# Shaping a nanobody against a TubC docking domain protein

The target is a TubC N-terminal docking domain-containing protein from a Bacillota bacterium, possibly just one domain of it. The site is a helical surface that mixes charged, polar and nonpolar side chains.

Target sequence: MVQLNAEDIIRGLKRLKSLAKQDILISSRAPDPELWLKTATARKEKYEALITLVEEHGVQRAYQIALDDYASLVALVPPDSDGSLTYAKGEEQALEIFFKTLGLNGDTLQDARSNRVEVGGA

Starting nanobody (VHH): QVKLQESGGGLVQPGESLTLSCAVSVRDFIVNNMGWYRQAPGKQREMVASINYYGFANYLDSVKGRFTVSRDNTKNTVKLQMNSLKPEDTAIYYCNALIREGSHYYDYWGQGTQVTVSS

Predicted structure:
Amino acid sequence: MVQLNAEDIIRGLKRLKSLAKQDILISSRAPDPELWLKTATARKEKYEALITLVEEHGVQRAYQIALDDYASLVALVPPDSDGSLTYAKGEEQALEIFFKTLGLNGDTLQDARSNRVEVGGA
Amino acid sequence: QVKLQESGGGLVQPGESLTLSCAVSVRDFIVNNMGWYRQAPGKQREMVASINYYGFANYLDSVKGRFTVSRDNTKNTVKLQMNSLKPEDTAIYYCNALIREGSHYYDYWGQGTQVTVSS
Repeated sequence: MVQLNAEDIIRGLKRLKSLAKQDILISSRAPDPELWLKTATARKEKYEALITLVEEHGVQRAYQIALDDYASLVALVPPDSDGSLTYAKGEEQALEIFFKTLGLNGDTLQDARSNRVEVGGA
Repeated sequence: QVKLQESGGGLVQPGESLTLSCAVSVRDFIVNNMGWYRQAPGKQREMVASINYYGFANYLDSVKGRFTVSRDNTKNTVKLQMNSLKPEDTAIYYCNALIREGSHYYDYWGQGTQVTVSS
């Protein structure tokens, strides 16, 4: 497991949150304003939640929760979804960007994506 | 007020099964993650199984294939089906819930239930 400095992760998450907020502000100019607004809002809110989780529960637990969420979101939001799952698409985008910012290799992300059969219960 | 209420522990022989259950009393909050931890005498508490709101589960390596966690989001209950029990599974098992309340995340714990597997 990669040892991650909580301060650096929070700083990175705050930068990602700011970019999502900028996307919210310009969403009315997008070709599909509703889609852009919803996905950008979902990204902003996911980064807020991750910052709080790191601050309150530590980087290792926040990271594992994020991985599990990503795996289940990939199973819920197929690549060609029609937009009825637009918020969940934004959450998936947020986590994928976050993991790439952390420098995770493709094998880790592929393992999470390939585990969609484990989205069960409820 | 959040309350966790566990049930289902007991004394069993190796190879037998138990089902642990935990009900989380909460009204206006989503239970983000639920799960089971255990602690044997002289050992650190360890995560046995966890399950997120969407139903994605994780397991301690030594229980994979034998234990199954599930949750019911309508009743806010989490269950642990423990099959093929071994003496090394002997521990106090604790229910855990992670709940977002406003802008903060809180851990809640049950009082624990004893599982004893006689050798």

Residues are numbered sequentially along each chain, not by an antibody scheme. The nanobody's CDR2 loop lies against the target from D68 to L76, while CDR3 covers the stretch from A49 to R61. Every structure and binding verdict here comes from computation, not experiment. Each mutant is built on and compared with the current lead, the best design so far.

## The CDR3 and CDR2 footprints

The first swap is L98→A in CDR3, where the leucine rests against the target's H57. Predicted affinity is lower, and the starting design remains the current lead. The mutant cannot be placed reliably on the target, so its contacts are unknown. Alanine is probably too short to fill the space beside the histidine.

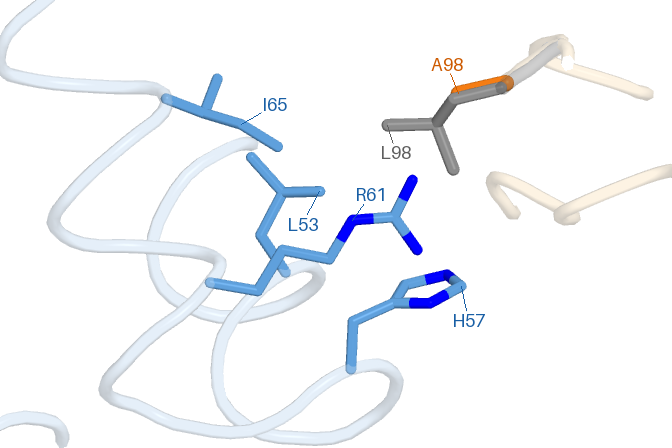
L98→A overlaid on the earlier pose near target L53, H57, R61 and I65, with the old side chain gray, the new one orange and target residues blue. Only one of the repeated predictions is pictured each time, with dashes for its possible hydrogen bonds; the text counts only contacts that most of the models share.

In CDR2, N58→D changes an asparagine that hydrogen-bonds to target D68. The swap is predicted to impair binding and is dropped. No dependable pose emerges, but aspartate lacks the amide's hydrogen-bond donor and would likely set one negative charge against another.

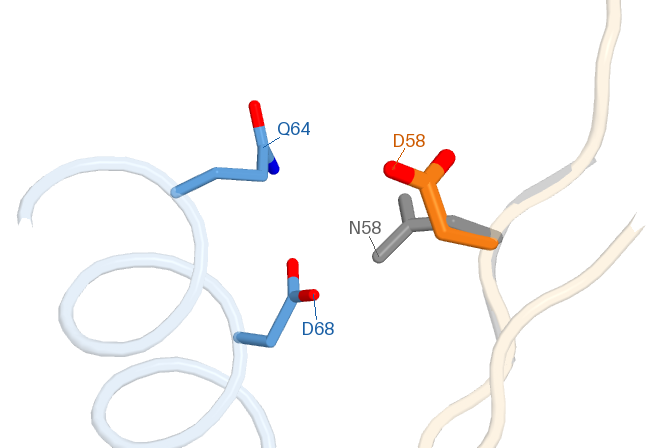
N58→D overlaid on the earlier pose, beside target Q64 and D68.

Y53→R + F56→Y also alters CDR2. Y53 has no consistent partner, whereas F56 leans on target D68 and A71. Together the swaps are predicted to boost binding, and this mutant becomes the current lead. R53 forms a salt bridge with target E91, though it also approaches the like-charged K46. Y56 keeps the old ring's contacts and reaches target V119. Either swap, or both, could account for the gain.

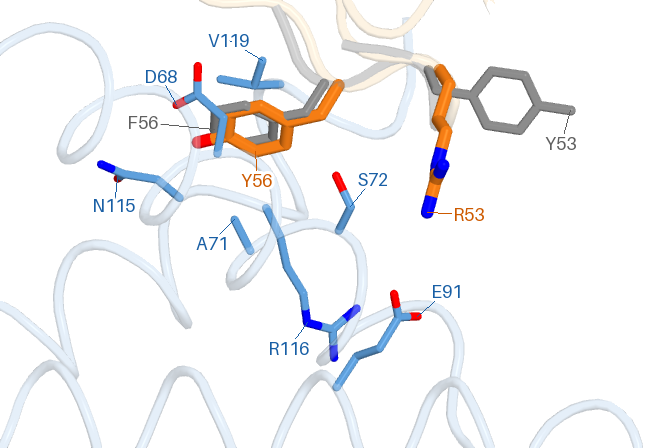
Y53→R + F56→Y with target D68, A71, S72, E91, N115, R116 and V119.

## The CDR3 ring and the CDR2 polar patch

Y105→G removes a CDR3 ring that lies across target A49, T52 and L53, while the residue's backbone hydrogen-bonds to E56 and H57. Predicted affinity is much lower, so tyrosine stays. The mutant's placement is uncertain. Glycine presumably leaves the patch uncovered and may also loosen the loop.

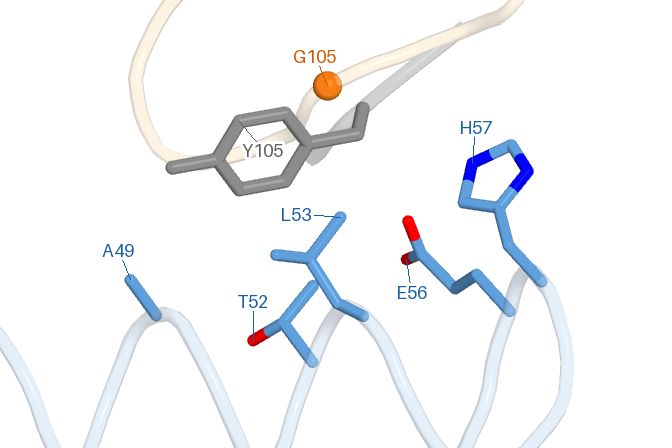
Y105→G overlaid on the earlier pose, with target A49, T52, L53, E56 and H57.

N52→T replaces a CDR2 asparagine that hydrogen-bonds to target D69 and S72 and to the backbone of D68. This is predicted to diminish binding sharply, and the current lead stands. There is no trustworthy pose to inspect. Threonine is polar too, but its short, branched side chain probably cannot reproduce the amide's bonding geometry.

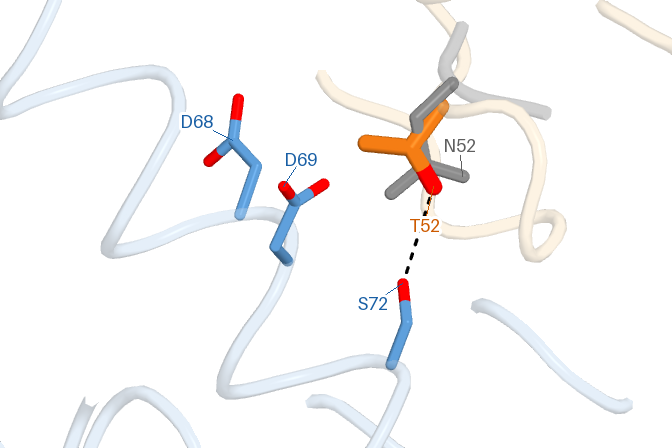
N52→T beside target D68, D69 and S72.

Y105→V puts a compact nonpolar side chain in place of the ring over target A49, T52 and L53. The mutant is discarded, with far lower predicted affinity. Its contacts are unresolved, but the result suggests that nonpolar character is not enough here without the ring's reach and broad face.

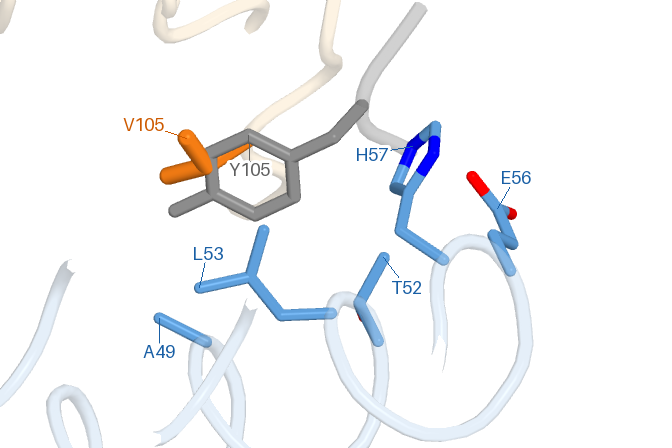
Y105→V with target A49, T52, L53, E56 and H57.

## Around target R61 and D68

D107→S exchanges the CDR3 aspartate that forms a salt bridge with target R61. The swap is predicted to impair binding severely and is not kept. No clear arrangement is found for the complex. A likely cause is that serine's neutral hydroxyl cannot offset the arginine's charge.

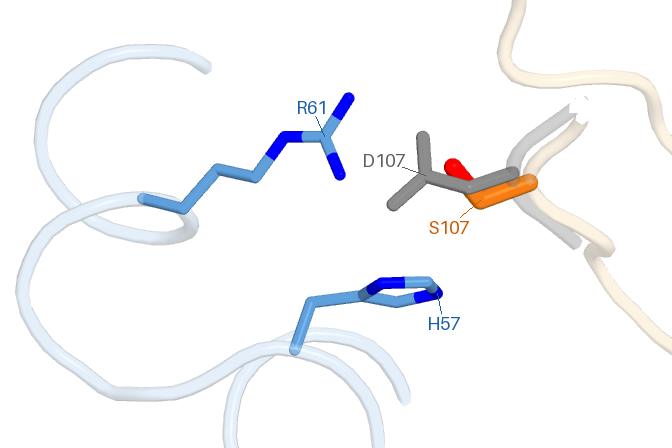
D107→S overlaid on the earlier pose, near target H57 and R61.

L98→I substitutes an isomer for a leucine that, in the current lead, only grazes target L53, H57, R61 and I65. Predicted affinity is much lower, so leucine remains. The new pose is unreliable, and such light contacts do not explain so large a loss. Branching next to the backbone may disturb the shape of CDR3.

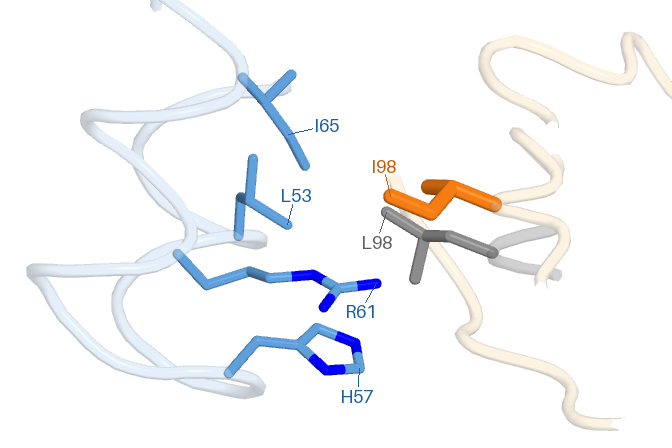
L98→I among target L53, H57, R61 and I65.

With D107→Q, a longer, neutral amide replaces the salt-bridge partner of target R61. It is predicted to diminish binding greatly, and aspartate is retained. This mutant also lacks a credible pose. Since serine and glutamine can both form hydrogen bonds, the missing ingredient is probably the negative charge.

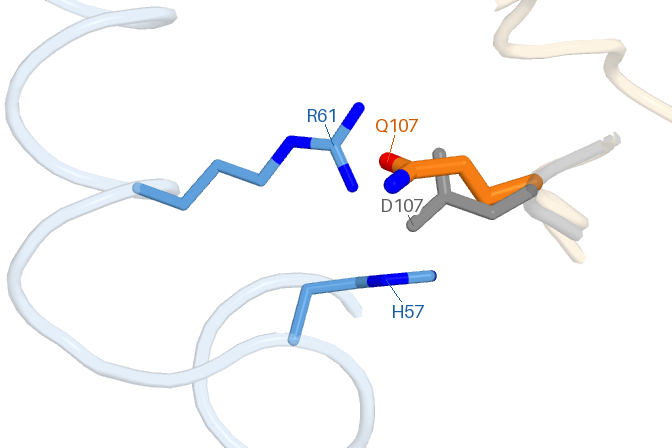
D107→Q overlaid on the earlier pose, near target H57 and R61.

S50→A + N58→L makes CDR2 less polar. S50 has no lasting contact with the target, and N58 only brushes target Q64 and D68 in the current lead. Predicted affinity is far lower, and neither swap is carried forward. The mutant's position is undetermined. Leucine may be a poor neighbor for the acidic D68, but an effect of S50→A on the loop cannot be excluded.

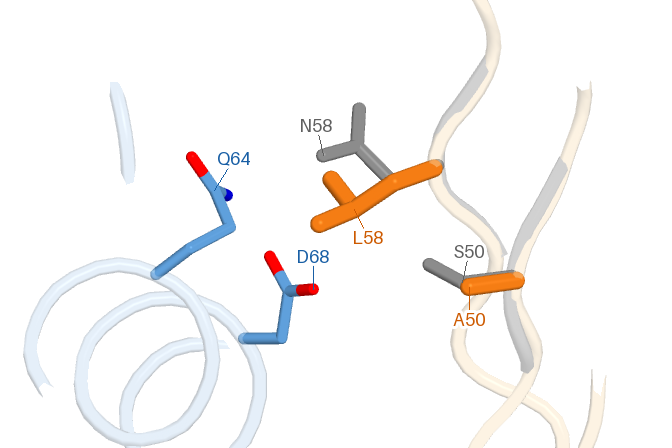
S50→A + N58→L overlaid on the earlier pose, with target Q64 and D68.

At the base of CDR3, N96→G removes an asparagine that hydrogen-bonds to target R61. Predicted affinity is essentially unchanged, and the current lead keeps N96. Glycine makes no regular contact with the target, so this hydrogen bond appears dispensable, perhaps because the binder's D107 already engages the arginine.

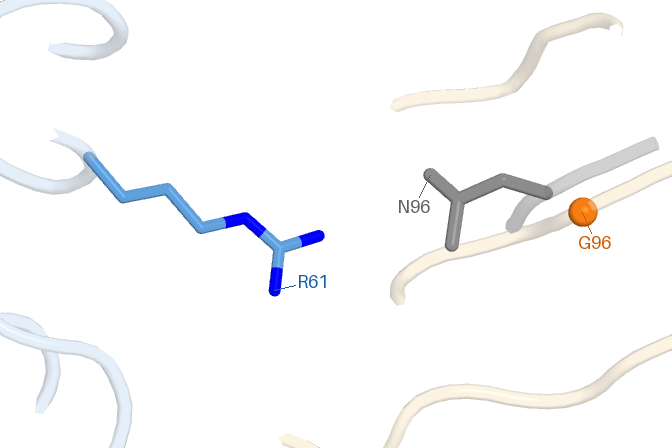
N96→G beside target R61.

## The aromatic contacts and their neighbors

Y105→F takes the hydroxyl off the CDR3 ring that covers target A49, T52 and L53. The swap is predicted to improve binding and joins the current lead. Phenylalanine covers the same residues and preserves the backbone hydrogen bonds to E56 and H57, while the binder's Y56 loses touch with target V119. No new contact explains the gain. Taken with the glycine and valine mutants, it suggests that this patch suits a full ring without a polar tip, which can be costly to withdraw from water.

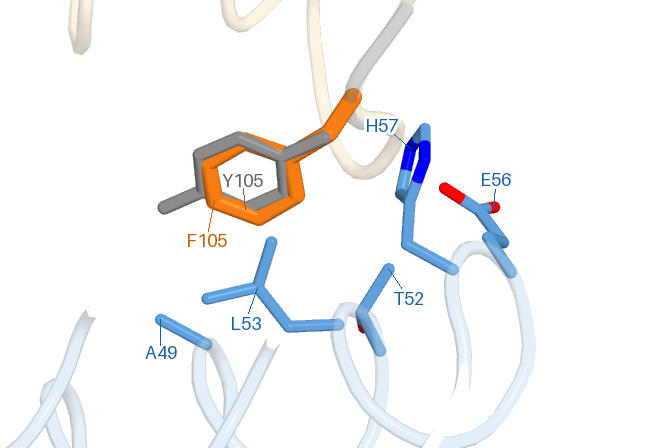
Y105→F with target A49, T52, L53, E56 and H57.

N52→G + Y56→F changes both the CDR2 asparagine bonded to target D68, D69 and S72 and the tyrosine now lying against D68, A71 and R116. The pair is predicted to impair binding heavily and is set aside. The nanobody shifts: G52 merely skims D68, and F56 settles against target L67, D68 and A112. The binder's R53 loses its salt bridge to E91, Y54 leaves L76, and N58 loses its hydrogen bond to D68. New hydrogen bonds, from the R53 backbone to target D68 and from N96 to target R61, evidently do not compensate. The threonine result makes the loss of N52 the likelier cause, although this mutant does not separate the swaps.

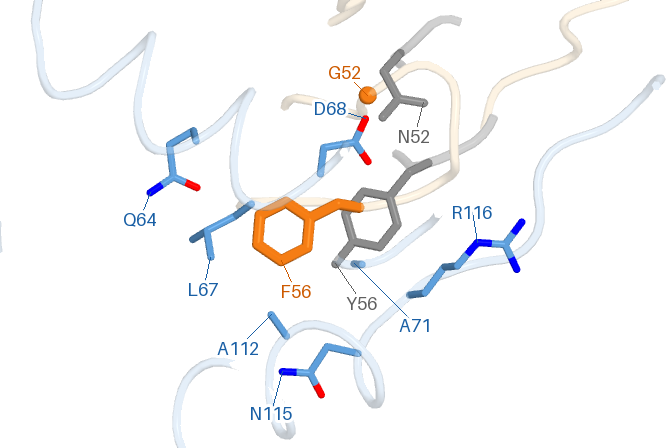
N52→G + Y56→F with target Q64, L67, D68, A71, A112, N115 and R116.

## The rim of the interface

R53→E reverses the charge of the CDR2 residue paired with target E91. Predicted affinity stays about level, and arginine remains in the current lead. Glutamate finds no stable partner and may simply point into solvent. The salt bridge therefore seems to contribute little, which cautions against crediting it for the earlier gain from Y53→R + F56→Y.

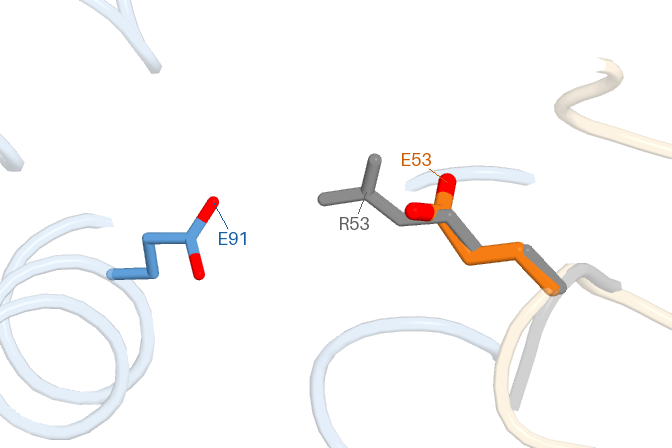
R53→E near target E91.

In CDR1, N32→I replaces an asparagine in glancing contact with target I65. Predicted affinity is higher, making this mutant the current lead. Isoleucine has no persistent contact with the target, so the contacts leave the gain unexplained. An indirect effect on the neighboring loops is possible.

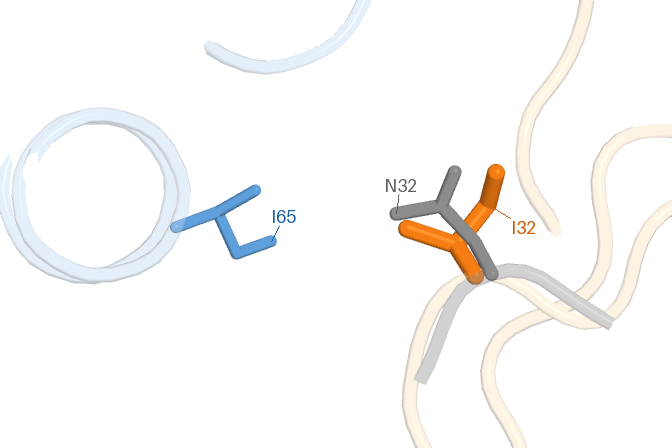
N32→I near target I65.

## The whole interface

The best design overall carries N32→I + Y53→R + F56→Y + Y105→F. Its predicted affinity is much higher than that of the starting nanobody, and its interface is modelled with confidence.

Final nanobody: QVKLQESGGGLVQPGESLTLSCAVSVRDFIVINMGWYRQAPGKQREMVASINRYGYANYLDSVKGRFTVSRDNTKNTVKLQMNSLKPEDTAIYYCNALIREGSHFYDYWGQGTQVTVSS

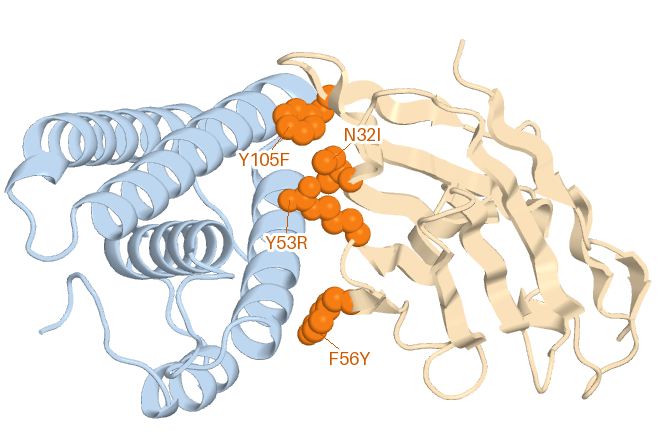
The final complex, with the target pale blue, the binder pale orange and the side chains that differ from the start as orange spheres.

In CDR3, the predictions favor an aromatic ring at 105, preferably phenylalanine, over target A49, T52 and L53. They also favor a negatively charged aspartate at 107 facing target R61, and leucine at 98 beside H57 and R61. In CDR2, they favor asparagine at 52 and 58 for hydrogen bonds around target D68 and S72, with a ring at 56 against D68 and A71, although only aromatic residues are tried there.

Binder position 53 accepts either charge, 96 tolerates glycine, and isoleucine is preferred to asparagine at 32 for reasons that remain unclear. The binder's Y54 and H104 touch target S72 and E56 respectively, but are untested. The swaps to avoid, on these predictions, are those that remove the ring at 105, neutralize 107, shorten or rebranch 98, give up the amide at 52, or put an acid at 58 next to target D68.